The target was a transglycosylase SLT domain-containing protein from Streptomyces.

Target sequence: MELSEVTYEDPDDESGESAMRTYARRACELTGMDPEYGVPALVTIALRESASNHPQWRVNTNDSNTHGPVMADGHPQNCSRGATQCIPPTFAAYHQEGTATTPYDVVACMCATINYVRARYDVNQSGSNFAERVQQADPDRPPKGY

Starting antibody Fv, with heavy and light chains each numbered sequentially: VH: QVQLQESGPGLVKPSETLSLTCTVSGFPVMKAAWHWVRQAPGKGLEWLGVILDPRSPSYNTPFTSRLTISVDTSKNQFSLKLSSVTAADTAVYYCAREHLEAFDHWGQGTLVTVSS VL: EIVLTQSPDFQSVTPKEKVTITCRASQSVQRILHWYQQKPDQSPKLLIKHASVLESGIPSRFSGSGSGTDFTLTINSLEAEDAATYYCQQIIKLPLTFGQGTKLEIK

The two are predicted to dock like this:
């Protein structure tokens, strides 16, 4: 999608690990990833990036990513948003067709993350190597930002 | 302030292994993706590879059989090894940090000459 | 592999004039395209992120535009220190690629 089509309303989706599993399963359906691999990976990323979509952590304003024009939600373009912390250009570039246009939507954000890691880190279609290639997605290893 | 510095031998014999280290100061090597880029004299920039996860680097296609990128977290360094070098591998080699999908910090570069 | 083709390869320019450099991608890179400046014997320096976002510390005379396959770097009112080679880069997917470079010289 085009960056100009990204919206910034927060639908205030559920927080917590159980909700993240439900959203992750839906994201796997929409992107053709096997939920056996994709759900644990996405839940782990969401926990580490936003405390499982906690309202306080849905936008990151404390990083060097505070650059760029201020968007409709009052934050610079390069601030990460949503449960899995996509910046708007990334969300737009990897946006899953048929999902919401706001990175604050958990399913849409997770879908964009799936498409991103497939394109940039050689994660395969089924996601069977997702945790191997992306340490942030591996619950058995320490967190590692990306 | 983040700084990157390449180090290693400036002269390598043909068929041997080119080995470089990038020392990172002011930022944990475990907190970003790290790239190697080279530039042959008078030529453009060529991306060699990236390491985000220590176990799973990704390499540019021509280099998949010869290139190894690794990270040493205890020294806050990442490294490049390029085997079976020829004169075509003579270049300035840069290390770079990827942060939020852009190469925002680069080392100063080190010239490696492949010659007998 | 996504090929980035810059135009022109070389341009001799007069100070204070507007300079436009283009980058064309062989397939869509959305806005995941960056611009770098490289002065002689120096490492590349990030100028512009995601097609249009100025990196901190870069003078406002630099601007970028475009999305998809066609991108433009603009220098409004060229300064002497802007003589350099400029590269576009896509990182939407592996392998990461750079354009061939555009060298600017001062008349």
């Amino acid at each position: 999608m085009e960056l100009s089509e990204v919206t910034y309303e927060d639908p205030d989706d559920e927080s917590g690990e159980s909700a993240m599993r439900t959203y992750a399963r839906r994201a796997c359906e929409l992107t053709g990833m096997d939920p056996e691999y994709g759900v644990p990976a996405l839940v782990t990323i969401a926990l580490r990036e936003s405390a499982s979509n906690h309202p306080q952590w849905r936008v990151n304003t404390n990083d060097s990513n505070t650059h760029g024009p201020v968007m409709a939600d009052g934050h610079p373009q390069n601030c990460s948003r949503g449960a899995t912390q996509c910046i708007p250009p990334t969300f737009a570039a990897y946006h899953q067709e048929g999902t919401a246009t706001t990175p604050y939507d958990v399913v849409a954000c997770m879908c964009a993350t799936i498409n991103y890691v497939r394109a940039r880190y050689d994660v395969n279609q089924s996601g069977s190597n997702f945790a191997e290639r992306v340490q942030q997605a591996d619950p058995d290893r320490p967190p590692k930002g990306y | 302030q983040v700084q990157l510095q390449e180090s290693g031998p400036g002269l390598v014999k043909p068929s041997e292994t080119l080995s470089l280290t990038c020392t990172v100061s002011g930022f944990p090597v475990m907190k970003a993706a790290w790239h190697w880029v080279r530039q042959a004299p008078g030529k453009g920039l060529e991306w060699l590879g990236v390491i985000l996860d220590p176990r799973s680097p990704s390499y540019n296609t021509p280099f998949t059989s010869r290139l190894t990128i690794s990270v040493d977290t205890s020294k806050n360094q990442f490294s490049l090894k390029l085997s079976s070098v020829t004169a075509a591998d003579t270049a300035v080699y840069y290390c770079a940090r990827e942060h939020l999908e852009a190469f925002d910090h680069w080392g100063q570069g080190t010239l490696v000459t492949v010659s007998s | 592999e996504i090929v980035l083709t810059q135009s022109p390869d070389f341009q001799s320019v007069t100070p204070k004039e507007k300079v436009t450099i283009t980058c064309r991608a062989s397939q869509s890179v959305q806005r995941i395209l960056h611009w770098y400046q490289q002065k002689p014997d120096q490492s590349p320096k990030l100028l512009i992120k995601h097609a249009s976002v100025l990196e901190s510390g870069i003078p406002s005379r630099f601007s970028g535009s475009g999305s998809g396959t066609d991108f433009t770097l603009t220098i409004n009112s060229l300064e002497a220190e802007d003589a350099a080679t400029y590269y576009c880069q896509q990182i939407i997917k592996l392998p990461l690629t750079f354009g061939q470079g555009t060298k600017l010289e001062i008349k």

All structures and binding effects described here were computed and would need to be confirmed by experiment.

Step 1 examined heavy A33N in CDR-H1, where the alanine only grazed target Y121. The substitution was predicted to enhance binding, and the variant became the reference for further comparison. The asparagine hydrogen-bonded to target Y121, which probably outweighed the loss of two other contacts, heavy M30 with target K144 and heavy L52 with target Y146.

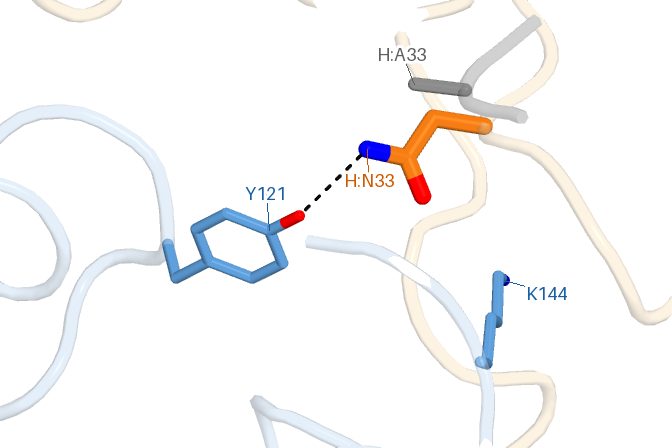
Heavy A33N, with the old side chain in gray, the new one in orange, and target Y121 and K144 in blue. In every panel, a dashed line is a polar contact in that particular model; a bond that most other predictions lack is treated as absent in the text.

Step 2 combined heavy M30L in CDR-H1 with light I91Y in CDR-L3. The methionine brushed target Q135 and K144, and the isoleucine backbone hydrogen-bonded to target R120. Compared with the reference, the pair produced far looser predicted binding and was dropped. No reliable pose emerged. Tyrosine may have crowded target R120, but neither substitution was tested alone.

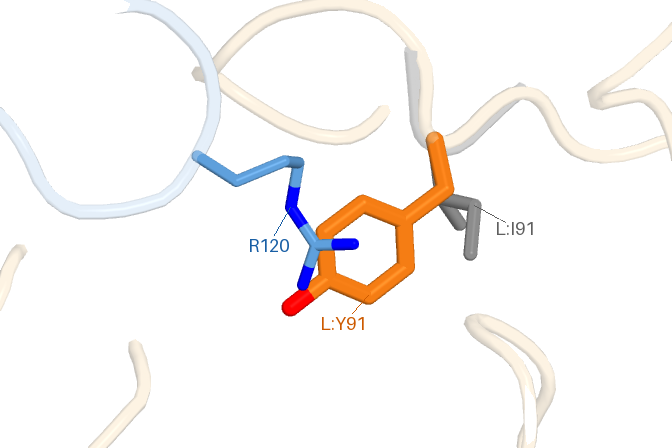
Light I91Y laid onto the reference pose beside target R120.

Step 3 introduced light L96R in CDR-L3, replacing a leucine that rested against target R120. What followed was much looser computed binding, so the leucine stayed. The complex could not be modelled with confidence, but repulsion between two neighboring arginines was a plausible cause.

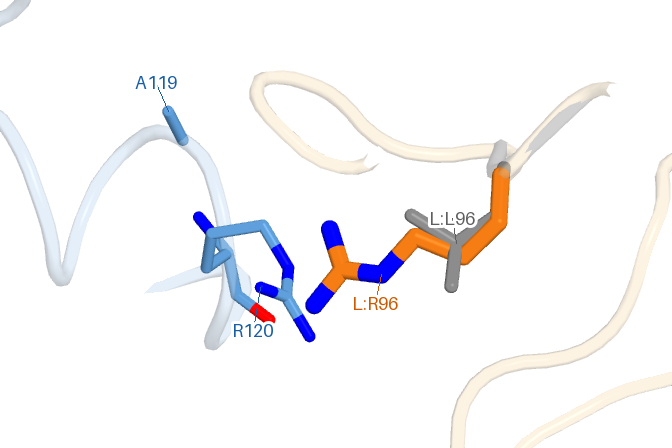
Light L96R laid onto the reference pose near target A119 and R120.

Step 4 tested heavy D53F in CDR-H2, where the aspartate formed a salt bridge with target R141. The predicted verdict was strongly unfavorable, and the reference stood. Although no dependable pose was obtained, a bulky nonpolar ring was probably a poor partner for the charged arginine.

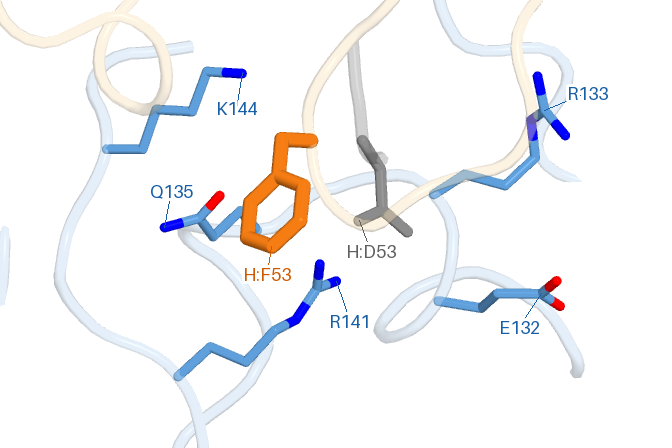
Heavy D53F laid onto the reference pose among target E132, R133, Q135, R141 and K144.

Step 5 paired heavy R55W in CDR-H2 with light L94Y in CDR-L3. The arginine formed a salt bridge with target D138 while lying near the like-charged target R141. The leucine shared a backbone hydrogen bond with target A119 and leaned on target R120. The pair was predicted to reduce binding sharply and was discarded. The new contacts were uncertain, and either aromatic ring could have been too large for its site.

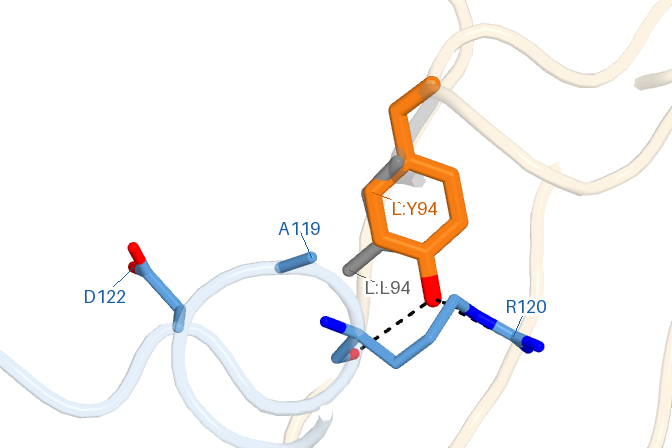
Light L94Y with target A119, R120 and D122.

Step 6 made heavy E101G in CDR-H3 and light L54I in CDR-L2. The glutamate lay against target T90 and hydrogen-bonded to it, whereas the leucine scarcely reached target H67. Modelled binding was looser than that of the reference, and neither change was kept. Neither new residue held a steady contact. Heavy L100 gained contact with target D63, and light V53 lost contact with target G68. Removal of the glutamate side chain, perhaps with added loop flexibility, seemed the likelier cause but was not isolated.

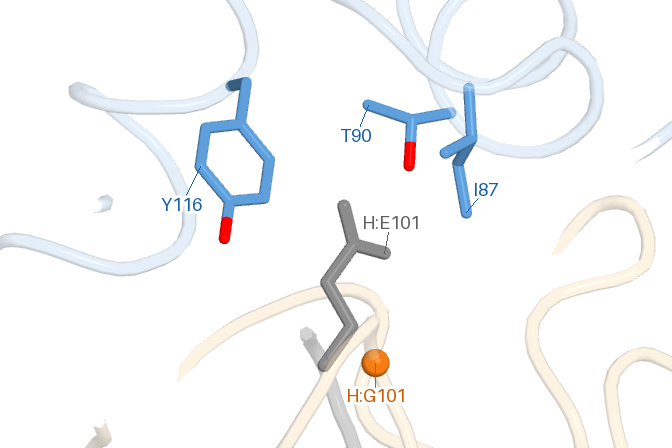
Heavy E101G with target I87, T90 and Y116.

Step 7 introduced heavy L52Y in CDR-H2 and light H50F in CDR-L2. The leucine contacted target Y121 and bonded through its backbone to target K144, while the histidine sat against target I87 and P89. Tighter predicted binding resulted, and both substitutions entered the reference. The tyrosine kept the leucine's contacts and added a hydrogen bond to the backbone of target R120. The phenylalanine retained both nonpolar partners, although light V53 lost contact with target H67 and G68. The extra bond, a better hydrophobic match, or both could have accounted for the gain.

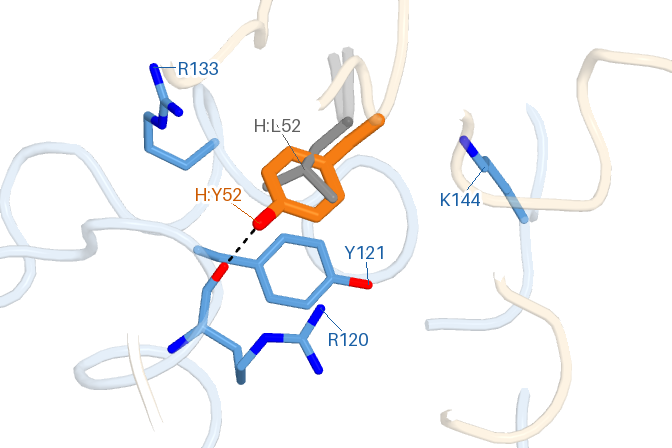
Heavy L52Y with target R120, Y121, R133 and K144.

Step 8 combined heavy Y52L and heavy S56D in CDR-H2. The tyrosine engaged target R120, Y121 and K144, and the serine lay against target R133 and hydrogen-bonded to the backbones of target E132 and R133. The computed verdict was strongly unfavorable, leaving the reference unchanged. Leucine lost the bond to target R120. Aspartate formed a salt bridge with target R133 but approached the negative target E132. Heavy P57 also lost its bond to target R133, while heavy L100 gained one to target N65. Repulsion and lost bonds together probably outweighed the additions.

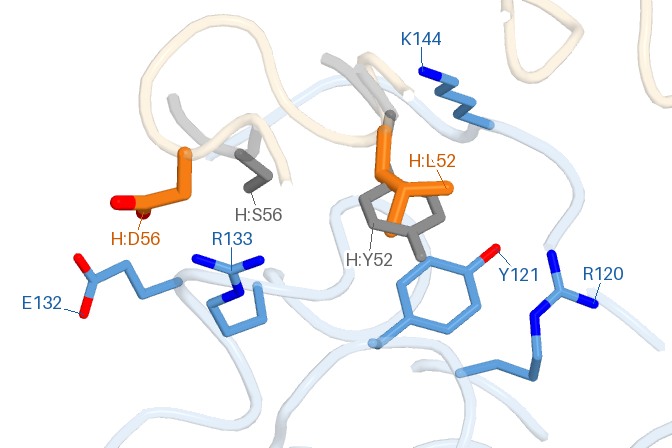
Heavy Y52L and S56D with target R120, Y121, E132, R133 and K144.

Step 9 examined light L94W and L96D in CDR-L3. Both leucines packed against target R120, and light L94 also bonded to the backbone of target A119. Binding was predicted to fall steeply, and both leucines were retained. No trustworthy pose was found, but the result suggested that a nearby negative charge could not make up for disturbing the aliphatic packing around target R120.

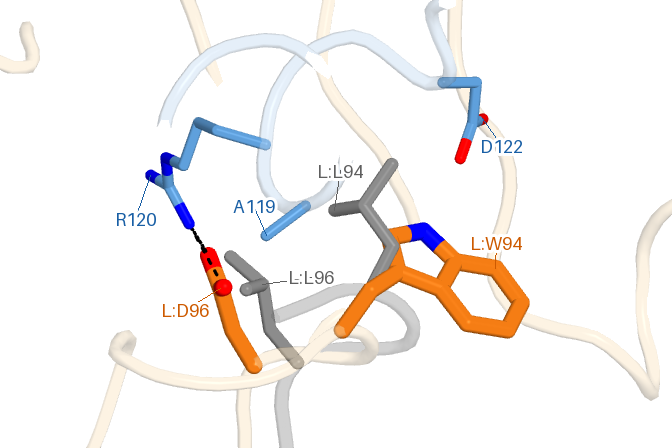
Light L94W and L96D with target A119, R120 and D122.

Step 10 paired heavy E98W in CDR-H3 with light Q30V in CDR-L1. The glutamate formed a salt bridge with target R120, and the glutamine touched target A93. Relative to the reference, the variant showed far looser computed binding and was set aside. Its pose was unresolved. Trading the salt bridge for a large ring was a plausible cause, although the valine may have contributed.

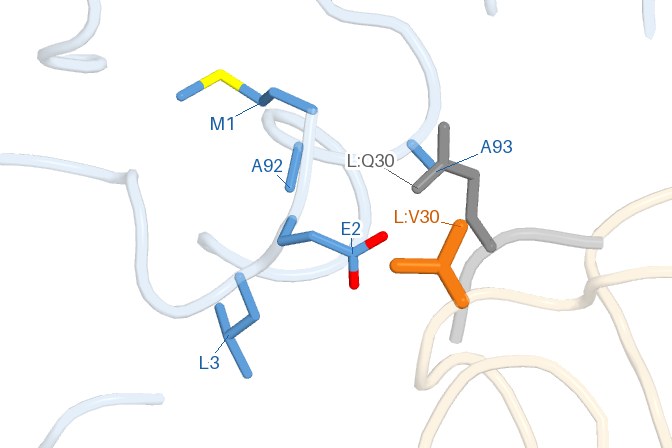
Light Q30V with target M1, E2, L3, A92 and A93.

Step 11 introduced heavy D53S, at the salt bridge with target R141, and light R31K, at a CDR-L1 contact with target L3. Predicted binding held about steady, and the reference was kept. Serine hydrogen-bonded to target R141, and lysine preserved the contact with target L3. Set beside step 4, this suggested that heavy position 53 needed a small polar residue more than a charge.

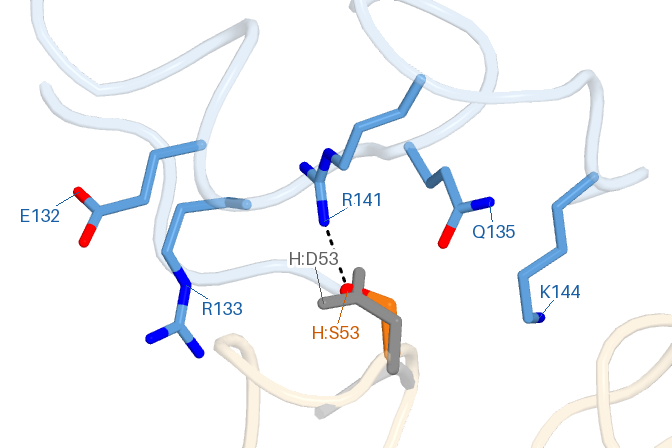
Heavy D53S with target E132, R133, Q135, R141 and K144.

Step 12 tested heavy E101I with light I91A. The glutamate hydrogen-bonded to target T90 and contacted target Y116, while light I91 only skimmed target Y94 and R120. The predicted verdict was roughly neutral, and neither was adopted. Heavy I101 packed against target Y116 and R120, the light A91 backbone bonded to target R120, and heavy N33 gained a bond to target K144. Packing that glycine could not supply in step 6 may have offset the lost bond to target T90.

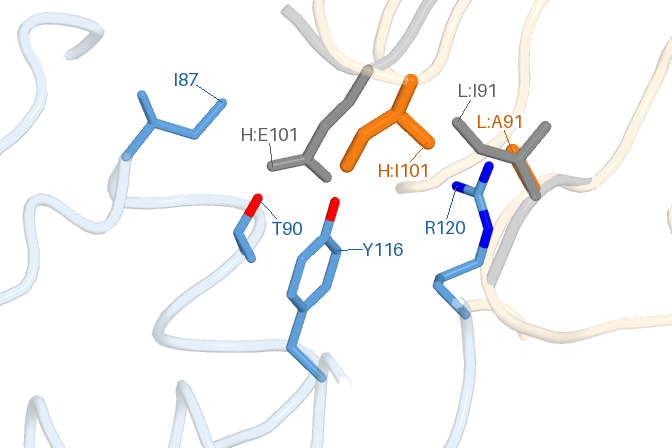
Heavy E101I and light I91A with target I87, T90, Y116 and R120.

Step 13 examined heavy M30S and heavy S56N. The methionine made marginal contact with target K144, and the serine bonded to the backbones of target E132 and R133. The pair was predicted to enhance binding and became the reference. Heavy S30 remained peripheral, whereas the asparagine packed against and hydrogen-bonded to both target E132 and R133. Heavy N33 also gained a bond to target K144. A neutral amide plausibly suited these oppositely charged neighbors better than serine or aspartate, although its effect was not isolated.

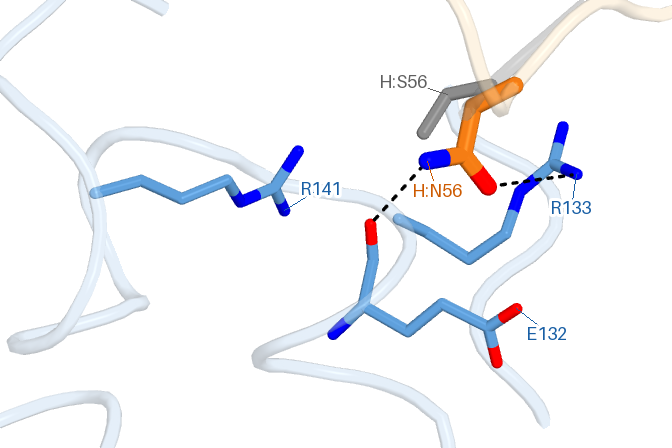
Heavy S56N with target E132, R133 and R141.

Step 14 combined heavy N56S with light I91A. The asparagine engaged target E132 and R133, and the isoleucine backbone bonded to target R120. Against the reference, the pair produced looser predicted binding and was rejected. Alanine kept the backbone bond, but serine no longer packed against target E132. Heavy N33 lost its bond to target K144 and heavy L100 lost contact with target D63 and N65, while heavy E101 gained a salt bridge with target R120. The result fitted a preference for asparagine at heavy position 56, without excluding a cost from the alanine.

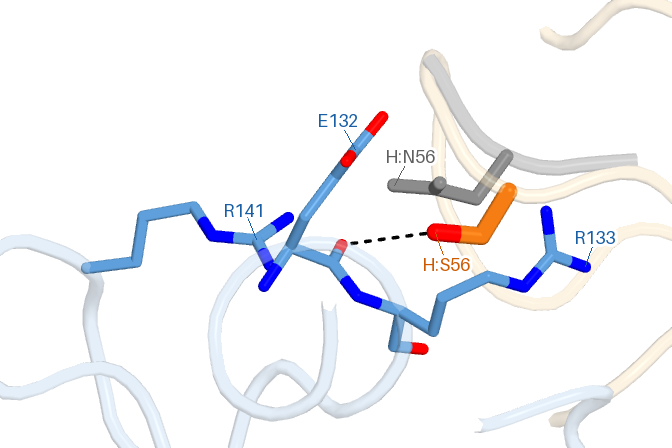
Heavy N56S with target E132, R133 and R141.

The best design was that of step 13, which carried heavy M30S, A33N, L52Y and S56N and light H50F. Its predicted binding was far better than that of the starting Fv, and its interface was modelled with confidence.

Final sequence: VH: QVQLQESGPGLVKPSETLSLTCTVSGFPVSKANWHWVRQAPGKGLEWLGVIYDPRNPSYNTPFTSRLTISVDTSKNQFSLKLSSVTAADTAVYYCAREHLEAFDHWGQGTLVTVSS VL: EIVLTQSPDFQSVTPKEKVTITCRASQSVQRILHWYQQKPDQSPKLLIKFASVLESGIPSRFSGSGSGTDFTLTINSLEAEDAATYYCQQIIKLPLTFGQGTKLEIK

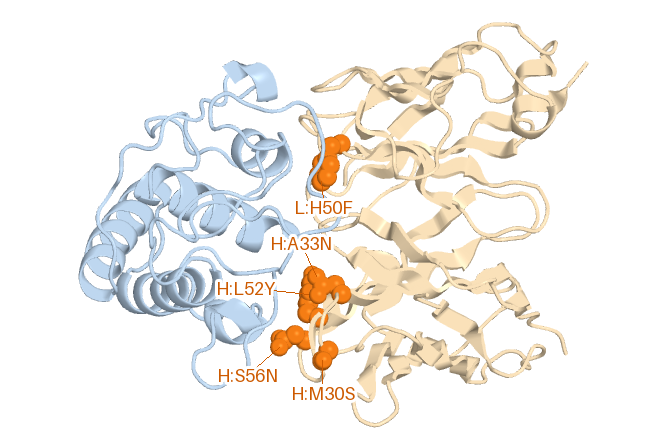
The final complex, with the target in pale blue, the binder in pale orange, and side chains that differ from the start as orange spheres.

Overall, the predictions favored a binder that surrounded target R120 with a glutamate at heavy position 98 and leucines at light positions 94 and 96. They favored hydrogen-bonding side chains along the adjoining surface: heavy N33 for target Y121 and K144, heavy Y52 for the target R120 backbone, heavy N56 for target E132 and R133, and aspartate or serine at heavy position 53 for target R141. Light F50 appeared to suit the nonpolar target I87 and P89, and heavy position 101 accepted glutamate or isoleucine, both long enough to reach the target. Several of these preferences rested on paired substitutions. With the same caveat, the predictions argued against charge at light position 96, aspartate at heavy position 56, glycine at heavy position 101, and aromatic rings at heavy positions 53, 55 and 98 or light positions 91 and 94.